Client: A glutamate on a helix of the Bacillaceae flagellar protein FlgN sits among hydrogen-bonding groups from my nanobody. What surrounds it?

The target, FlgN: MSAAHIITALQKLIKLHKSLNNLAQRKTDIIKEGDMDALSQLLMDEQKHIKAIELTENERERAVQGYLLKKGQELNIMTISDVIEISSDKEKALLEALKAQLLEEAHMLKEHNYLNQQLIYQSLQFVNLTLDMLRPRNQNFNYEKPVQQKHSQASTGMFDSKA

The starting nanobody: QLQLVESGGGLVQAGGSLRLSCTASGSTFKMGWFRQGPGKEREFVAYITRYVGSTYYADSVKGRFTISRDNAKNTLYLQMNSLKSEDTAVYYCAARGYLAGLEFDVWGKGTRVTVSS

Predicted complex (target, then binder):
């Protein structure tokens, strides 16, 4: 009901995003090295962080809703900015700092995810090109084993393929 | 740039049902529906999260509307049952490009729903 629950949830979100950004940076190296076992393990950890972030964000939104309802505000989707507007000067400064911190971590994560998506795509193209170079040209006959068997890399398509 | 395209709006009688769809051009995290009635401010309808699938509804639609998503198709749905004249609005699909802490930052153009009495 107080802003304290909102502050606690924001601090947890920031911590989770920092950890996820660390995973995203390590993911870049793992993709470049082609270490599929390490990638599989990292993707499991990544999924756990993403789920924790979603649950913590729901907690934050419920805390915001409860806080604003108690202050007589009509509920639509209510934002941290809405809470800041009606907060004391001390709480306002803290909430603004936490919001800015979270936004920065979220922007970094988006950029790391974009880079990793591009690297995965390039790695898949390199593997396919290499296999085509090694494949005999005169096997036109039993049909190629197309890339359908190559779907062993289940991480195509960013985060949504690993959900 | 991520784009959202709504469909399924139309004219429907009070008490009837309608299903809205919204296709995203790429992967999204939280997705939701908002609406704006004539002369009114845009208001929240419902959202759903990507991985856990947590849902939240505005009180005015709770029990009548169901939000769902198909992540393989990047598509968001809103099943609207027991429609009332008060549900007449332009319905907007919205998505968050970030996991948490930010407002919905991508919006569709909207699809009109008219509920006749």
């Amino acid at each position: 009901m107080s802003a304290a629950h909102i502050i606690t949830a924001l601090q947890k979100l920031i911590k989770l995003h920092k950890s996820l950004n660390n995973l995203a940076q390590r993911k870049t190296d793992i993709i470049k090295e082609g270490d599929m076992d390490a990638l599989s393990q990292l993707l499991m950890d990544e999924q756990k962080h993403i789920k924790a972030i979603e649950l913590t964000e729901n907690e934050r939104e419920r805390a915001v809703q409860g806080y604003l309802l108690k202050k007589g505000q009509e509920l639509n989707i209510m934002t941290i900015s809405d809470v800041i507007e009606i907060s004391s000067d001390k709480e306002k400064a803290l909430l603004e700092a936490l919001k800015a911190q979270l936004l920065e971590e979220a922007h970094m994560l988006k950029e790391h995810n974009y880079l990793n998506q591009q690297l995965i795509y390039q790695s898949l193209q390199f593997v396919n090109l290499t296999l085509d170079m090694l494949r005999p040209r005169n096997q036109n006959f039993n049909y190629e084993k197309p890339v359908q068997q190559k779907h062993s890399q289940a991480s195509t398509g960013m985060f949504d393929s690993k959900a | 740039q991520l784009q959202l395209v709504e469909s399924g709006g139309g004219l429907v009688q009070a008490g009837g049902s309608l299903r809205l769809s919204c296709t995203a051009s790429g992967s999204t995290f939280k997705m939701g529906w908002f609406r704006q009635g004539p002369g009114k401010e845009r208001e929240f309808v419902a959202y759903i999260t990507r991985y856990v699938g947590s849902t939240y509804y505005a009180d005015s639609v709770k029990g009548r509307f169901t939000i769902s998503r198909d992540n393989a198709k990047n598509t968001l749905y809103l099943q609207m049952n027991s429609l009332k004249s008060e549900d007449t609005a332009v319905y907007y699909c919205a998505a968050r490009g970030y996991l948490a802490g930010l407002e919905f930052d991508v919006w569709g153009k909207g699809t009109r729903v008219t509920v006749s009495s």

Consultant: That is target E54, numbering each chain sequentially, without an antibody scheme. Binder residues 49 to 52 gather around it, while the binder's long third loop reaches toward neighbouring helices. Every structure and binding outcome here is computed, and none is measured.

Client: Is binding diminished when the nanobody carries K30R and T49I?

Consultant: Yes, greatly, by prediction. In the parent, our best design so far, K30 forms a salt bridge with target E61, and T49 hydrogen-bonds to target E54. The mutant has no reliable placement. Isoleucine lacks threonine's hydroxyl, but either replacement could be responsible.

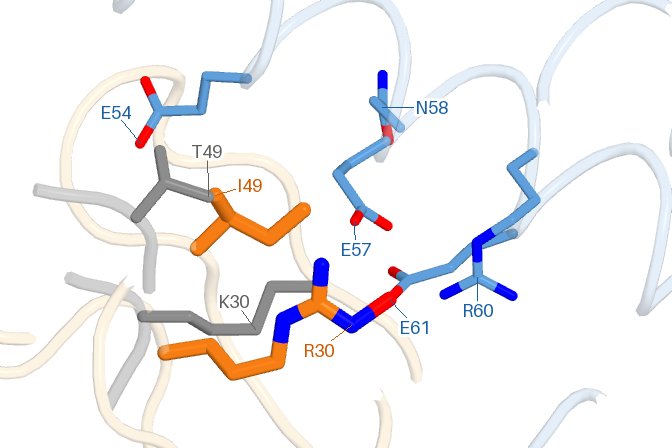
K30R and T49I near target E54 and E61, with old side chains gray, new ones orange and target residues blue. Only one of the repeated predictions is pictured each time, with dashes for its possible hydrogen bonds; only those that persist from model to model count as bonds in the text.

Client: Summarise the consequence of R50K.

Consultant: Essentially unaltered predicted binding, so the parent stays. The hydrogen bond to target E54 comes from the backbone, and lysine keeps it, though packing against target I77 and K51 is reduced elsewhere.

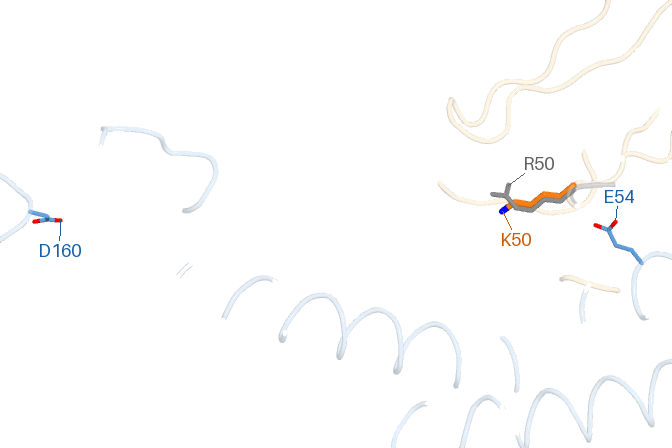
R50K near target E54 and D160.

Client: Does Y51V with L102D strengthen, weaken or preserve binding?

Consultant: Weakens it, by this estimate. Binder Y51 lies against target I50 and E54, and binder L102 against target L103. The mutant cannot be placed confidently. Shrinking one side chain and charging the other may both cost packing.

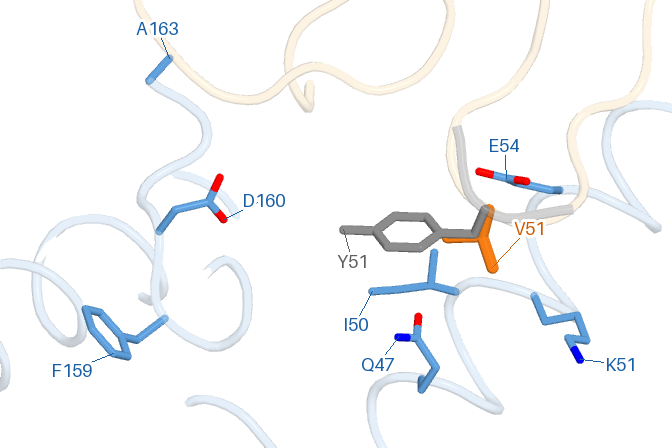
Y51V near target I50, K51 and E54.

Client: Is binding diminished by Y98M?

Consultant: Yes, in the model. Tyrosine rests against target A106, H107 and K110, hydrogen-bonding to H107. Methionine, lacking the ring and hydroxyl, finds no lasting contact, and the nanobody shifts.

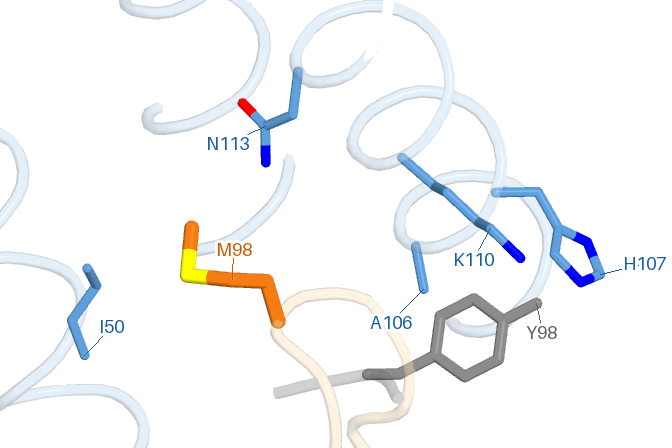
Y98M near target A106, H107 and K110.

Client: What is the consequence of G101Y?

Consultant: Reduced predicted binding. Glycine's backbone hydrogen bond to target E57 disappears, the pose moves, and tyrosine gains no steady partner. The loop may need glycine's small size or flexibility.

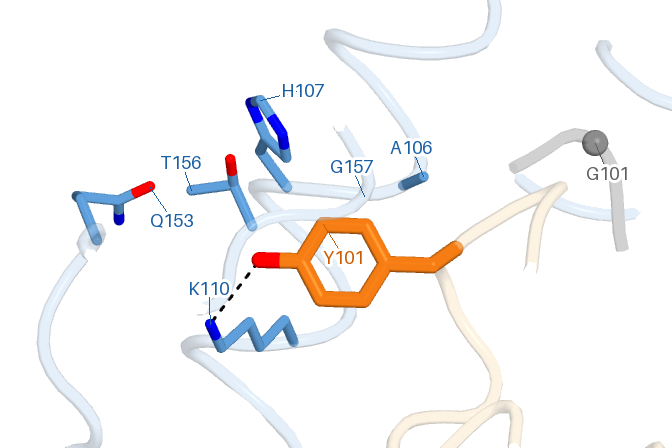
G101Y near target A106, H107 and K110, with the parent overlaid on the new pose.

Client: What is your best estimate for E103R?

Consultant: Much weaker predicted binding. Binder E103 touches and hydrogen-bonds to target T79, whereas the mutant has no dependable pose. Arginine reverses the charge and offers donors where an acceptor is probably needed.

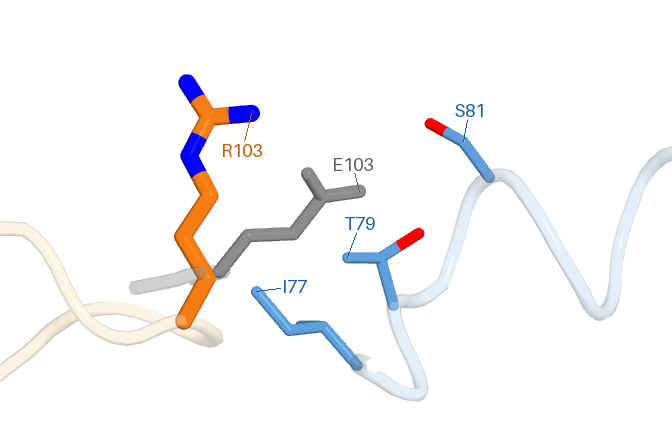
E103R near target I77, T79 and S81.

Client: Do S27N and Y98S together diminish binding?

Consultant: No, it is predicted to be about the same, and the parent stays. Binder position 27 has no steady contact either way. Serine gives up tyrosine's contacts, but a shift brings binder L99 against target L109 and binder A100 against target A106, perhaps compensating.

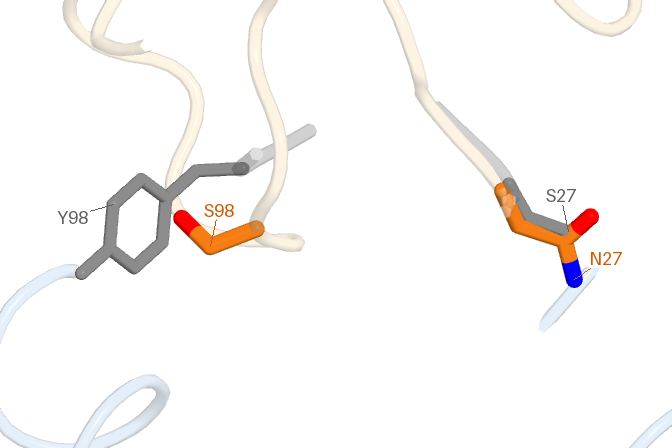
S27N and Y98S, with the parent overlaid on the new pose.

Client: Summarise S27L with L99N.

Consultant: Reduced binding is expected. The nanobody sits differently, with L27 against target Q47. Position 99 trades target I50 and I53 for N113. Losing that hydrophobic packing may matter, though the replacements are not tested separately.

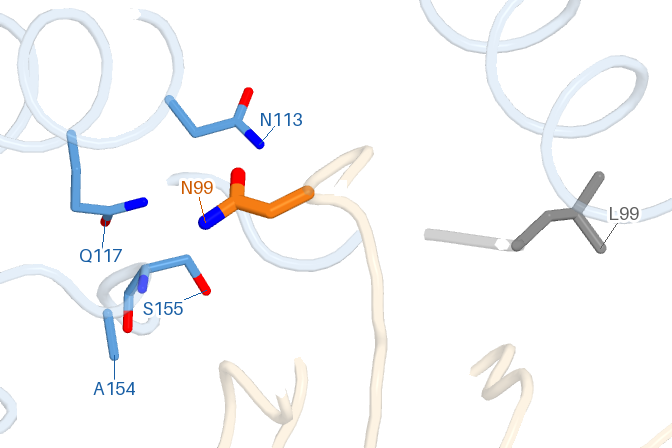
L99N near target N113 and Q117, with the parent overlaid on the new pose.

Client: Would Y51N with G101I strengthen, weaken or preserve binding?

Consultant: Weaken it sharply, by this estimate. No convincing pose emerges. The pair removes both the ring lying on target I50 and E54 and the glycine whose backbone bonds to target E57, so either could contribute.

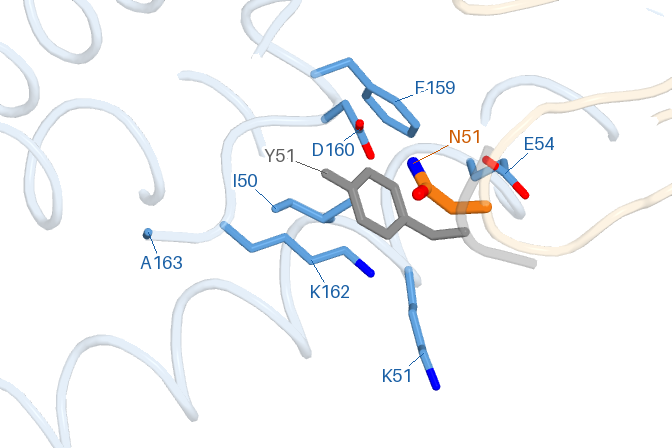
Y51N near target I50, K51 and E54.

Client: Is binding diminished with R50S?

Consultant: Yes, severely, in the prediction. Arginine's only steady contact is its backbone bond to target E54, yet serine leaves the placement uncertain. Contacts don't explain this. Since lysine is tolerated, length or positive charge may matter beside this acidic helix.

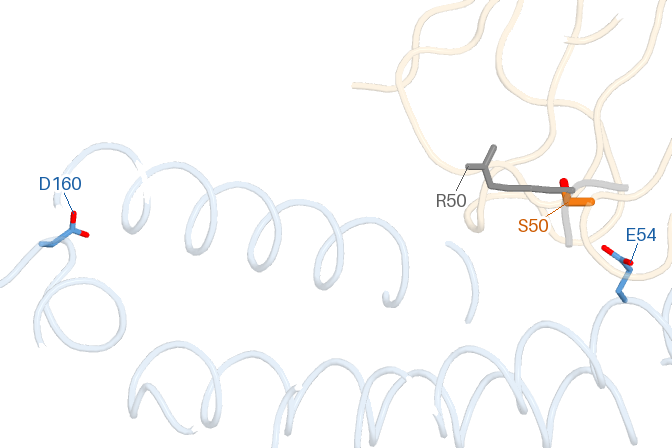
R50S near target E54 and D160.

Client: What follows from A100W?

Consultant: Reduced modelled binding. Alanine touches target L13 and E57. Tryptophan hydrogen-bonds to target H17 and meets target L102, L103 and A106. However, the pose shifts, breaking binder R96's salt bridge to target E61 and binder G101's bond to target E57. Those losses may outweigh the added packing.

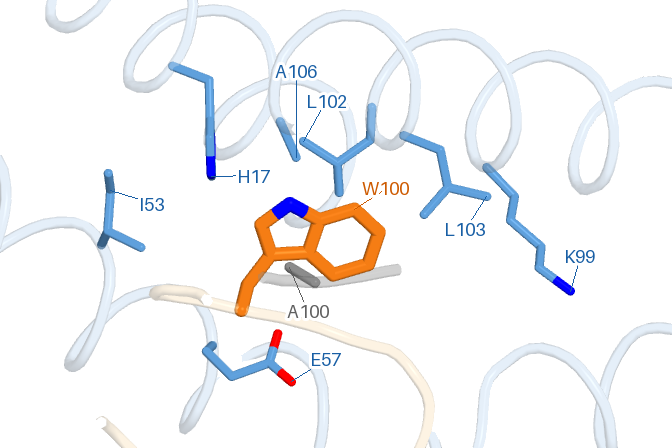
A100W near target H17, L102, L103 and A106.

Client: Could you estimate the effect of F29Y with Y56W?

Consultant: It strengthens predicted binding, and this mutant becomes the parent. Y29 reaches target I50, where phenylalanine has no steady contact. W56 loses tyrosine's hydrogen bond to target Q65 but spreads across target E61, R62 and Q65. The pose adjusts: binder K30 pairs with target E57 and binder A100 meets target L109, while hydrogen bonds to target N58 and R62 are lost. Broader packing may explain the gain, but neither replacement can take sole credit.

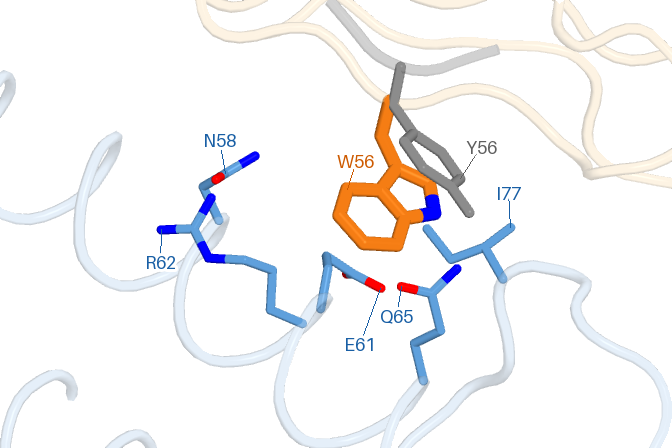
Y56W near target E61, R62 and Q65.

Client: On that parent, do R96K and A100K diminish binding?

Consultant: Yes, greatly, as modelled. Position 96 loses its salt bridge to target E57 despite staying positive. Position 100 leaves target L109 and only grazes target K110, and in the shifted pose binder L99 leaves target I50. Arginine's geometry, alanine's compactness or both may matter.

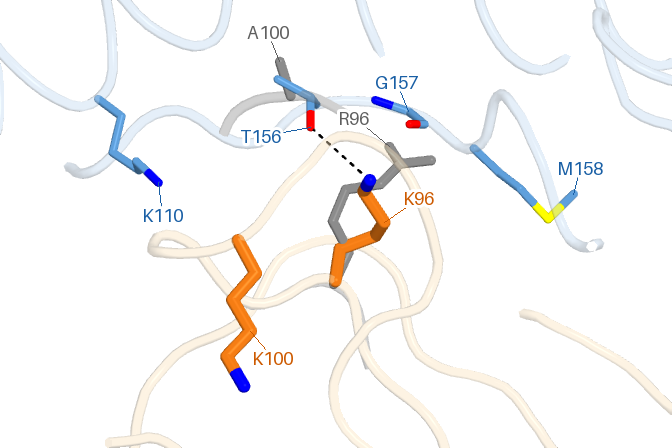
R96K and A100K with target K110, the parent overlaid on the new pose.

Client: Summarise the effect of Y47L.

Consultant: Reduced predicted binding. Tyrosine lies against target E61, whereas leucine meets target I77 as the nanobody shifts. The longer aromatic side chain may support the helix contact better.

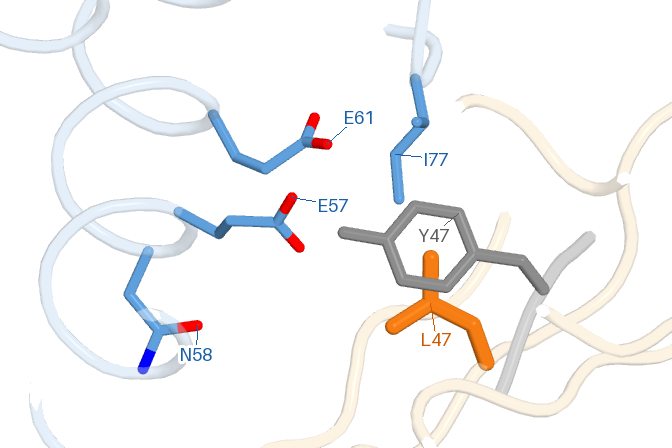
Y47L near target E61 and I77.

Client: Does Y51R strengthen, weaken or preserve binding?

Consultant: Weakens it greatly, by this estimate. Tyrosine covers target Q47, I50, K51 and E54, with a backbone bond to E54. Arginine yields no trustworthy pose, suggesting that a flexible, charged chain cannot stand in for the ring.

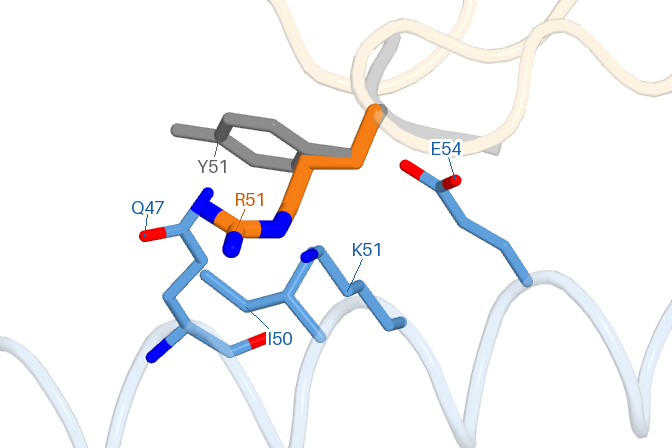
Y51R near target Q47, I50, K51 and E54, with the mutant overlaid on the parent's pose.

Client: Is binding diminished by T49H?

Consultant: No, it is predicted to be roughly undiminished, and the parent stays. Histidine still touches target E54 but hydrogen-bonds to target E57 and N58 instead. With the shift, binder S54 bonds to target N58 and binder A100 leaves target L109, apparently an even trade.

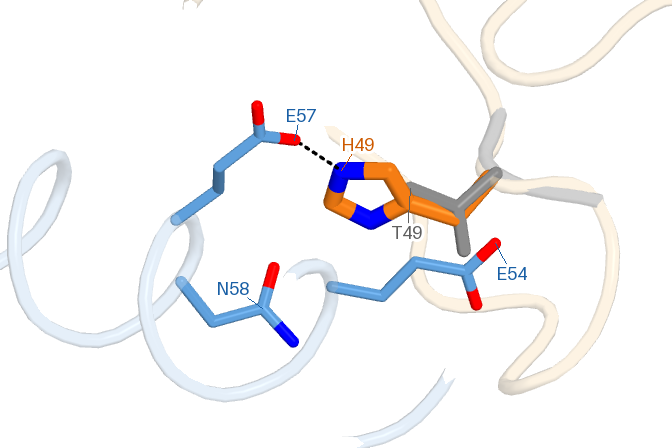
T49H near target E54, E57 and N58, with the parent overlaid on the new pose.

Client: What is the consequence of Y29F with Y51R?

Consultant: Greatly reduced predicted binding. Both parent tyrosines touch target I50, and the mutant cannot be positioned reliably. Y51R alone also causes a large drop, so this says little about Y29F.

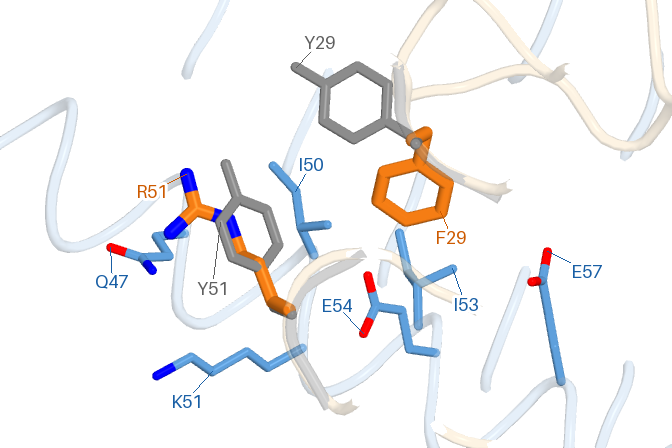
Y29F and Y51R near target I50, K51 and E54, with the mutant overlaid on the parent's pose.

Client: What is your best estimate for Y98E?

Consultant: It strengthens predicted binding and is carried forward. Glutamate rests against target K110, as tyrosine does. Their opposite charges may help, though no salt bridge appears. Elsewhere, binder T55 gains a backbone hydrogen bond to target N58, and binder D59 bonds to target Q65.

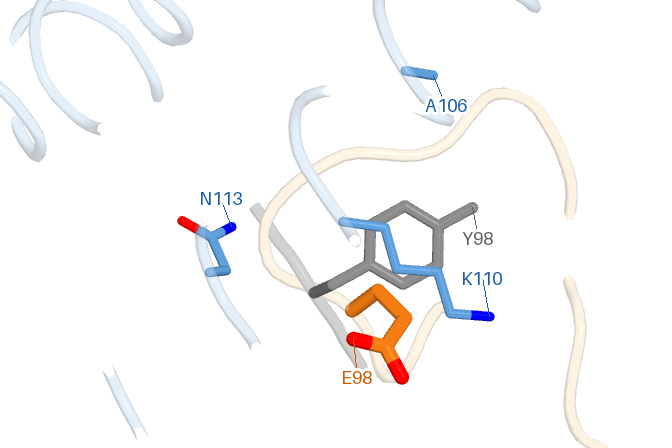
Y98E near target A106, K110 and N113.

Client: Which design comes out best overall?

Consultant: The one carrying F29Y, Y56W and Y98E. Its predicted binding is far better than the starting nanobody's, with moderate confidence in the interface.

Its sequence: QLQLVESGGGLVQAGGSLRLSCTASGSTYKMGWFRQGPGKEREFVAYITRYVGSTWYADSVKGRFTISRDNAKNTLYLQMNSLKSEDTAVYYCAARGELAGLEFDVWGKGTRVTVSS

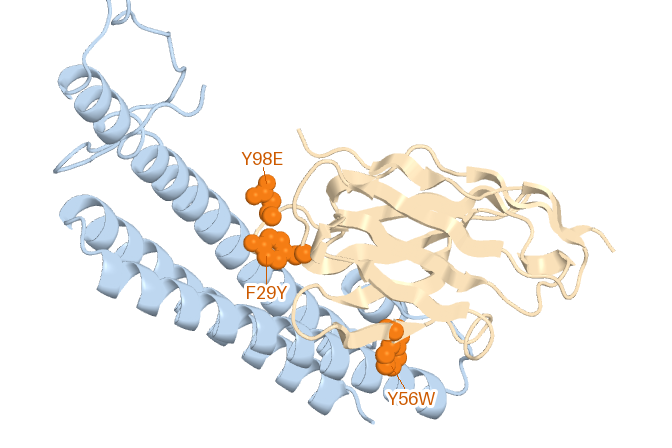
The whole final complex, with the target pale blue, the binder pale orange and side chains that differ from the start as orange spheres.

Client: What does this target want from a binder?

Consultant: The predictions favor binder backbone at positions 50 to 52 hydrogen-bonding to target E54, with aromatic Y51 covering the helix beside it. Binder position 50 suits a long, positive side chain, and 49 a hydrogen-bonding one, threonine or histidine. Binder K30 and R96 pair with target E57, while the rings of binder Y29, Y47 and W56 lie along the same helix.

In the binder's third loop, they favor glutamate at 98 near target K110, probably hydrophobic L99, small A100 and G101, and acidic E103. They argue against replacing the binder's rings at 47 or 51, shortening 50 to serine, adding bulk at 100 or 101, or reversing the charge at 103.